Replacements in a minibinder against polyketide cyclase

A phenylalanine on one strand of the target, polyketide cyclase, lay against three successive points along the first helix of a 63-residue minibinder. The rest of the site spread over nearby strands, loops and helices. All structures here were generated by a model, and the effects on binding were computed from them rather than measured.

Target sequence: MAKINGLAIEEKMGAIRELYHADVDWHGPHPINRLSGADRVISDFWAPLLGALPDLERRDDIFIANSFNGGDWVGATGYLTGTFETTWLGIPATGGVINIRYGEFSRIEAGKVREVYLILDLLDVMRQARCWPKGLAIGRGSADRVPGPATRDGVTLETAAPAESEQSLRLVEAMIAGLMQYDQKSLESMGMERFWHPDMMWYGPAAIGTSRRLKGFQDVHQRAFLQAFPDRVGGNHKARIGDGAYVGSCGWPSINATHRGPWLGYPATNRRITMRVMDFWRREGTLLRENWVFIDQIDLLLQMDVDVMSHLR

Starting binder: AKEAAKIYKFGMAILNGDIDEIIKLAKDDPDARELLIRILRRMRKRGSKDSERFLRAIERFLR

The predicted pose of the binder on its target:
């Protein structure tokens, strides 16, 4: 039994088990996907993860909570950090410390977790393990580690004033409505300058990376994205909550589109695709200042007939 | 929503083995305290030596 942080792994798994309802509905990234019931979540997610990273610690950069459609939701993002000691999900161990970026939304019911959505940046784990998929492009904005909020106030259990939370949520919803006004010709059709701080930061997943300012975001990500998926529509949110200056949104899937152009170095397939997406935003005044973005990219690539996990087997 | 979120944050403190944070969160949260009691019972049944420091600190808090 591996020794970690004052608790044995079996004791940690037992404690984690107690957080879940027995029939929890758990959704993770490809290749894990849906797991039904707490016993399955322990056996198929936590046990392999803690086996591979026995000294694993979770550090939240953002932890927000509010109601959505009558449910109590928690949204969180940060890093799982530990020593990568044995193969995990086919990704070879490094023997060194790695940082696994996560986005997570959980619904709490009667004091236990009832429903979970989790994205792990597994392409970034492959980058750290020096097994990046051949042929997968690395965008201009790629970065090694995404910072937490500049204000260092993303984690709190204090109740924010409802008006602050509502203002943040309304700003994000207005911005998203603007995104849906895309005329499939000009980025200006979306009016994004009305919503974004001139010094905004946009923190994408591996392969896409971090962008600075609206022009940087457009050049690093948005132009290529809309060329690849010009008819994308949003919807099907599992949760969208405001909490003080923060907003979190979870879509499973969030985006529906046709794959009409090259994406991440792979040619168009003309297939219908979906994307599992999570977002976190920080409002500063009346404008969006920072955005943390999570896409289950391996799930998307699979729909494009690219199985990046096959190279690990 | 914030009250419901406390048990989740407590669970993450347990994952990290953060004794001080566990005690801080359990101090005024009956649900977290009850979960902690259940964890201690399981650890006592197993007799785990690897967790002895954790067990003693939590037992002192619960008195």
């Amino acid at each position: 039994m591996a020794k970690i942080n004052g608790l044995a792994i079996e004791e940690k798994m037992g404690a984690i088990r107690e957080l879940y309802h027995a029939d929890v509905d758990w959704h993770g990234p490809h290749p894990i996907n849906r797991l039904s019931g707490a016993d399955r979540v322990i056996s198929d997610f936590w046990a392999p993860l803690l086996g591979a990273l026995p000294d694993l610690e979770r550090r939240d950069d953002i932890f927000i909570a509010n109601s959505f459609n009558g449910g109590d939701w928690v949204g969180a993002t940060g890093y799982l950090t530990g020593t990568f000691e044995t193969t995990w999900l086919g990704i070879p161990a490094t023997g060194g410390v790695i940082n696994i970026r996560y986005g997570e939304f959980s619904r709490i019911e009667a004091g236990k977790v009832r429903e979970v959505y989790l994205i792990l940046d597994l392409l970034d784990v492959m980058r750290q393990a020096r097994c990046w998929p051949k042929g997968l492009a690395i965008g201009r904005g790629s970065a090694d580690r995404v910072p937490g909020p500049a204000t260092r106030d993303g984690v709190t259990l204090e109740t924010a004033a409802p008006a602050e939370s509502e203002q943040s949520l309304r700003l994000v919803e207005a911005m998203i409505a603007g995104l849906m006004q895309y005329d499939q010709k000009s980025l200006e059709s979306m009016g994004m300058e009305r919503f974004w701080h001139p010094d905004m930061m946009w923190y994408g997943p591996a392969a896409i990376g971090t962008s600075r300012r609206l022009k940087g975001f457009q050049d690093v990500h948005q132009r290529a994205f809309l060329q690849a998926f010009p008819d994308r529509v949003g919807g099907n949110h599992k949760a969208r909550i405001g909490d003080g200056a923060y907003v979190g949104s979870c879509g499973w899937p969030s985006i529906n589109a046709t794959h009409r152009g090259p994406w991440l170095g792979y040619p168009a397939t003309n297939r219908r695709i979906t994307m599992r997406v999570m977002d976190f935003w920080r409002r500063e005044g009346t404008l969006l200042r920072e955005n943390w973005v999570f896409i289950d990219q391996i799930d998307l690539l699979l729909q494009m007939d690219v199985d990046v996990m096959s190279h690990l087997r | 929503a914030k009250e419901a979120a406390k048990i989740y944050k407590f669970g993450m403190a347990i994952l990290n083995g953060d004794i001080d944070e566990i005690i801080k969160l359990a101090k005024d949260d009956p649900d977290a305290r009850e979960l902690l009691i259940r964890i201690l019972r399981r650890m006592r049944k197993r007799g785990s030596k690897d967790s002895e420091r954790f067990l003693r600190a939590i037992e002192r808090f619960l008195r």

That phenylalanine, target F63, met binder A5, Y8 and K9, while the binder's third helix ran along target E11, A15 and E18. Each design was made from the parent sequence, meaning the best one up to that point.

The first design carried F54L, in the binder's fourth helix, where the phenylalanine had rested on target L7. The variant was predicted to bind less strongly than the parent sequence and was dropped. Leucine still reached L7, but binder S51 lost its hydrogen bond to the backbone of target A8. The larger ring may have helped seat the binder against this target loop.

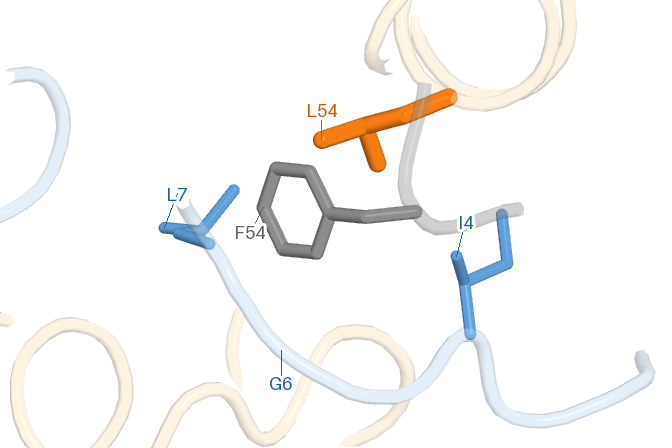
F54L beside target I4, G6 and L7, with the old side chain in gray, the new one in orange and target residues in blue. In every panel, a dashed line is a polar contact in that particular model; the description keeps to bonds found in a majority of the models.

A5E replaced the first-helix alanine that lay against target F63. This replacement greatly weakened predicted binding and was discarded. The model could not place the binder reliably, so no new contacts could be read. One plausible cause was the cost of burying a negative charge among nonpolar side chains, with the acidic target D243 also nearby.

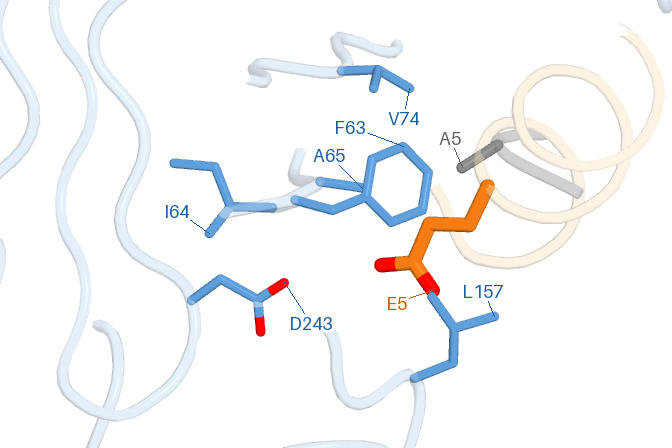
A5E among target F63, A65, V74, L157 and D243.

L25I changed a second-helix leucine that only grazed target L157. The prediction was roughly affinity-neutral, and the parent sequence stayed. Isoleucine made no lasting contact with the target, which suggested that the original touch had contributed little.

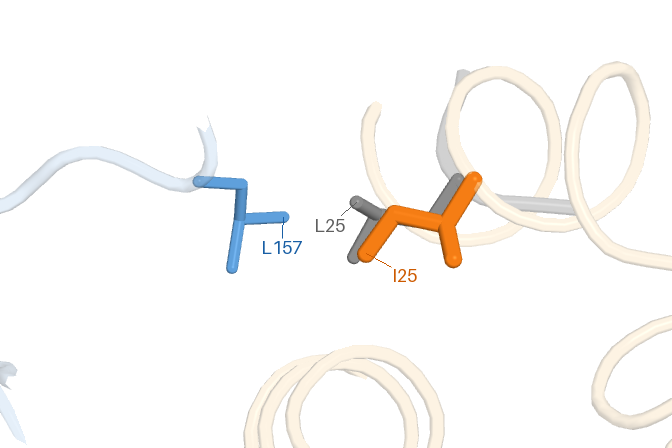
L25I with target L157.

N16L altered the far end of the first helix. The asparagine had leaned on target E57 and R58 and hydrogen-bonded to the R58 backbone, while its own backbone bonded to target N5. The replacement made computed binding little different and was not kept. Leucine held only the packing against R58. Elsewhere, binder I7, Y8 and M12 picked up target G111, L19 and W46, respectively, as some other contacts lapsed. New packing may have offset the lost hydrogen bonds.

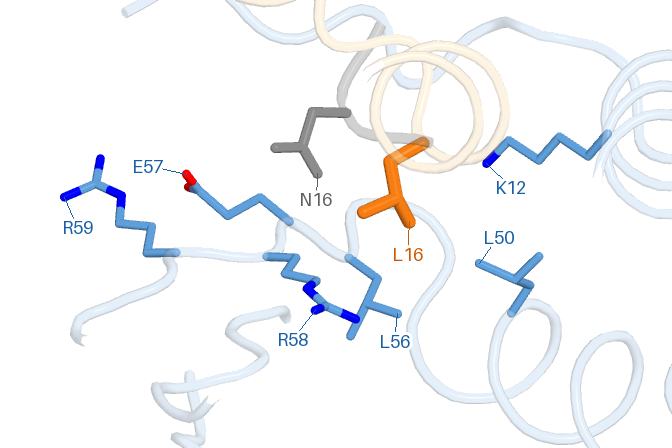
N16L near target K12, L56, E57 and R58.

The next design combined K9R and L15F in the first helix. Binder K9 had formed a salt bridge with target D60 and touched F63; binder L15 had rested on target W46, with a backbone hydrogen bond to target K12. The model estimated that the pair boosted binding, and this design became the parent sequence. R9 kept the lysine's contacts and added target L157. F15 kept the leucine's contacts and also packed against target K12, I16 and L50. In the third helix, binder I39 shifted from target A15 to E18, and binder R42 left target G14. An aromatic ring could have filled the largely hydrophobic patch around W46 more fully, but neither replacement was tried alone, so the gain belonged to the pair.

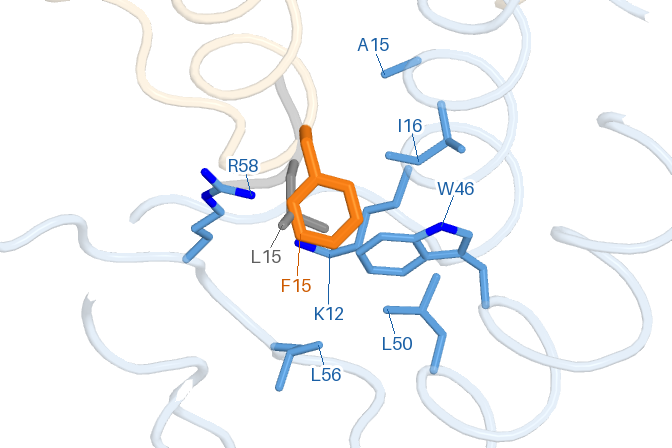
L15F among target K12, I16, W46 and L50.

M43L replaced a third-helix methionine lying against target E11. When binding was assessed, the variant was predicted to hold the target less strongly than the parent sequence, and it was set aside. Leucine also lay against E11, so the contacts did not explain the loss. Its shorter, branched side chain may have fitted this surface less well than flexible methionine.

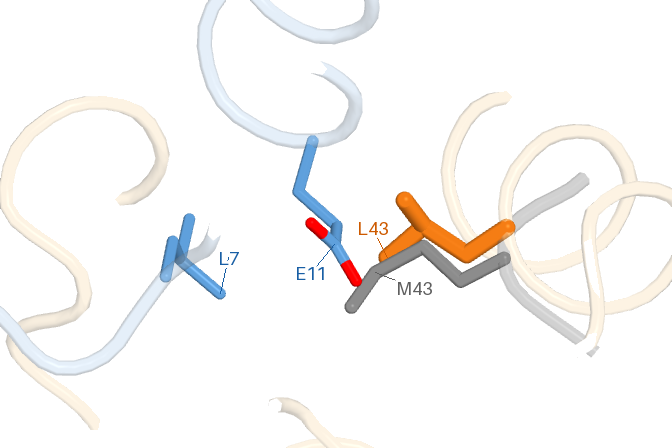
M43L beside target L7 and E11.

K2P and A4L came together at the start of the first helix. Binder K2 had stretched along target L157, E158 and T159, with a hydrogen bond to the E158 backbone and a salt bridge to D243. Binder A4 had touched target D72 and I108. The two replacements sharply weakened modelled binding and were dropped. P2 retained only T159, whereas L4 kept both of the alanine's partners. Binder A1 lost target N66, binder Y8 lost target I108, and binder F15 gained target L56 but lost its backbone hydrogen bond. Removing the lysine's polar contacts was a likely cause, although crowding by leucine could not be excluded.

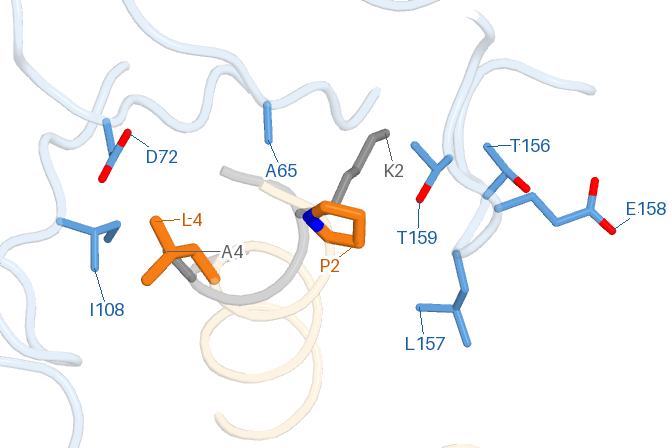
K2P and A4L with target D72, I108, L157, E158 and T159.

Another design paired G11L with S48K. Binder G11, in the first helix, had just brushed target A15 and L19, and binder S48, in a loop, had hydrogen-bonded to target E11. The pair was predicted to be about neutral for affinity and was not carried forward. L11 settled against target E18 and L19, while K48 found no stable partner. Added packing may have balanced the lost bond, or both may have mattered little.

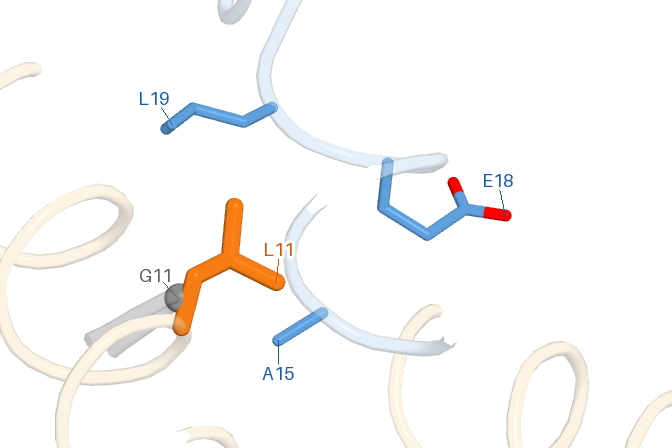
G11L facing target A15, E18 and L19.

Y8L replaced a first-helix tyrosine that had packed against target L19, R58, F63, S106, I108 and V113 and hydrogen-bonded to R58 and E104. It made predicted binding scarcely different, so the parent sequence stood. Leucine touched only target F63 and V74, while binder I7 gained target I108 and binder F15 gained target L56. The tyrosine's hydrogen bonds may have offered little net benefit, since polar groups must give up water to bond across an interface.

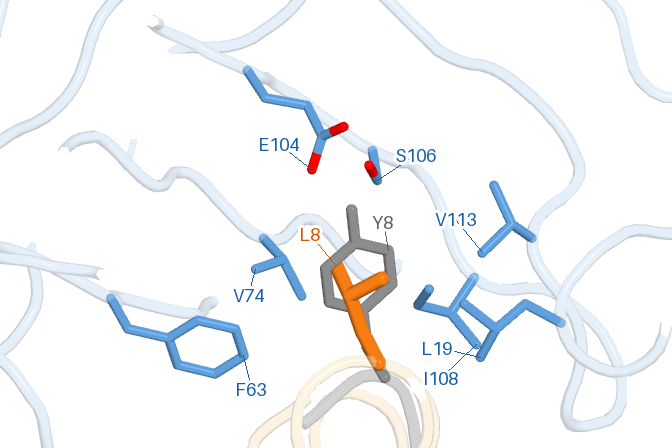
Y8L among target L19, F63, V74, E104, I108 and V113.

A32L enlarged a third-helix residue that had no persistent contact with the target. The model estimated that it boosted binding, and it joined K9R and L15F in the parent sequence. Leucine made no persistent contact either, and binder R46 stopped packing against target E10, so the interface offered no clear explanation. Better packing within the binder was one possibility.

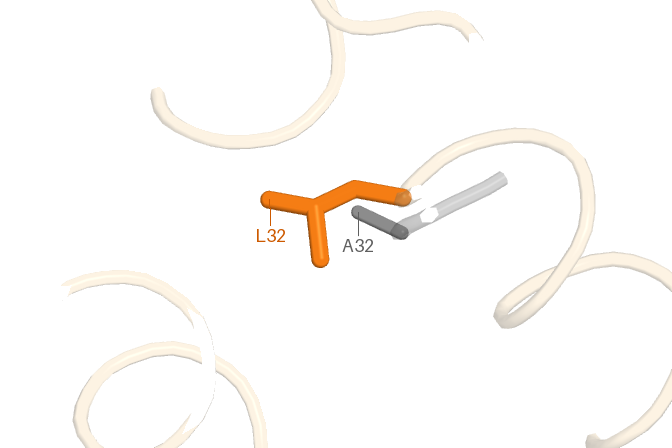
A32L, with no target residue close enough to be drawn.

R42A and M43L were then combined in the third helix, where binder R42 had formed a salt bridge with target E18 and binder M43 had rested on target E11. This variant was expected to bind less strongly than the parent sequence and was dropped. A42 hardly reached E18, L43 stayed against E11, and binder R46 lost its salt bridge to E11 and came near the like-charged target R17. Binder S48 gained a hydrogen bond to E11. Poorer charge pairing may have contributed, but M43L alone had already lowered predicted binding, so the share due to R42A was unknown.

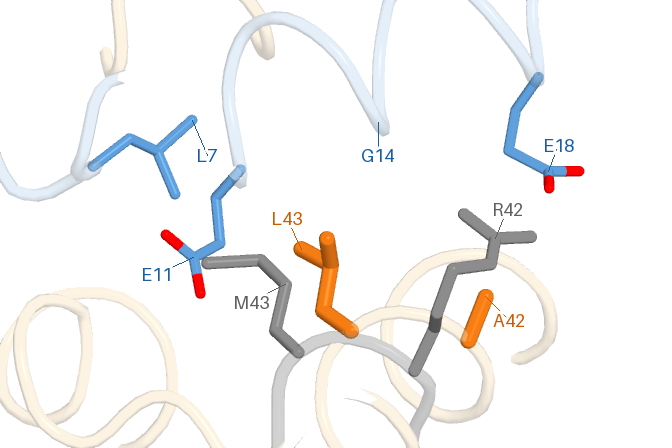
R42A and M43L beside target L7, E11, G14 and E18.

R63K changed the binder's C-terminal residue, which had no regular partner on the target. It left computed binding about as it was and was not kept. Lysine likewise found no partner, though binder Y8 gained target S106. Exchanging one positive side chain for another outside the interface probably altered little.

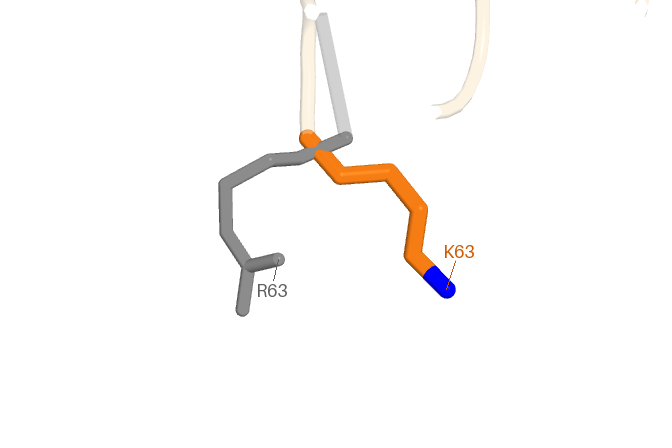
R63K, with no target residue near enough to appear.

A5Q replaced the binder alanine resting on target F63. It was predicted to be essentially affinity-neutral, and the parent sequence remained. Glutamine packed against target F63, A65 and L157 and hydrogen-bonded to the backbones of F63 and T156. Meanwhile, binder K6 and N16 lost their packing against target L157 and R58, respectively, perhaps cancelling the gain. Because glutamine is close to glutamate in size, the result pointed to charge rather than bulk as the trouble with A5E.

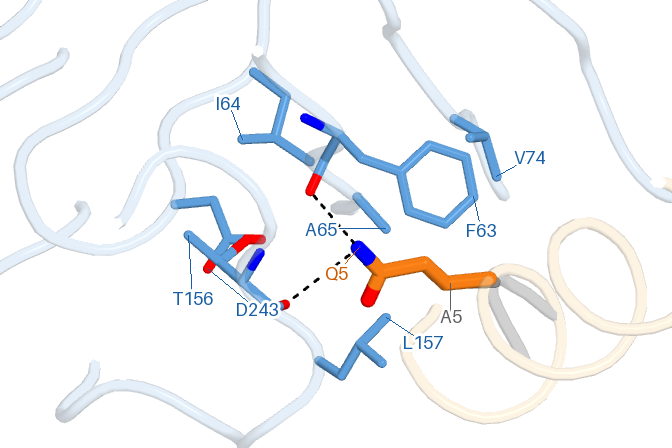
A5Q among target F63, A65, T156 and L157.

A5G was paired with S48K. Binder A5 had lain against target F63, and in this parent sequence binder S48 only skimmed target A8 and E11. The pair made no appreciable difference to predicted binding and was not adopted. G5 barely reached target F63, A65 and V74, while K48 touched target A8 and formed a salt bridge with E10. Binder R9 lost its bridge to target D60, and binder K6 lost target L157. Gains at the loop may have compensated for a looser first helix.

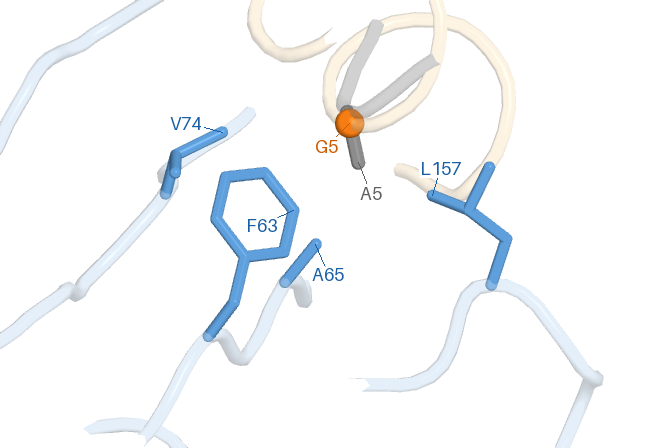
A5G near target F63, A65, V74 and L157.

The best design overall carried K9R, L15F and A32L. It was predicted to bind far more strongly than the starting binder, and its interface was modelled with confidence.

Final binder: AKEAAKIYRFGMAIFNGDIDEIIKLAKDDPDLRELLIRILRRMRKRGSKDSERFLRAIERFLR

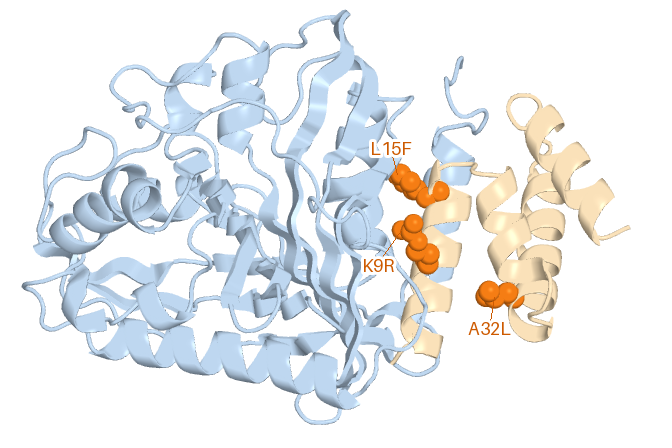
The whole final complex, with the target in pale blue, the binder in pale orange and the side chains changed by K9R, L15F and A32L as orange spheres.

For this target, the predictions favored a first helix with positive side chains at positions 2 and 9, facing target D243 and D60, and an aromatic one at 15, against target I16, W46 and L50. The evidence for all three came from paired replacements. Around target F63, uncharged residues were tolerated: alanine or glutamine at binder position 5, and tyrosine or leucine at 8. Beyond that helix, the predictions favored binder M43 against target E11, binder F54 against target L7, and leucine at 32 outside the interface, with binder R42 and R46 paired to target E18 and E11 in the best design. They argued against leucine at 43 or 54 and, most strongly, against glutamate at 5 and the combination of K2P with A4L.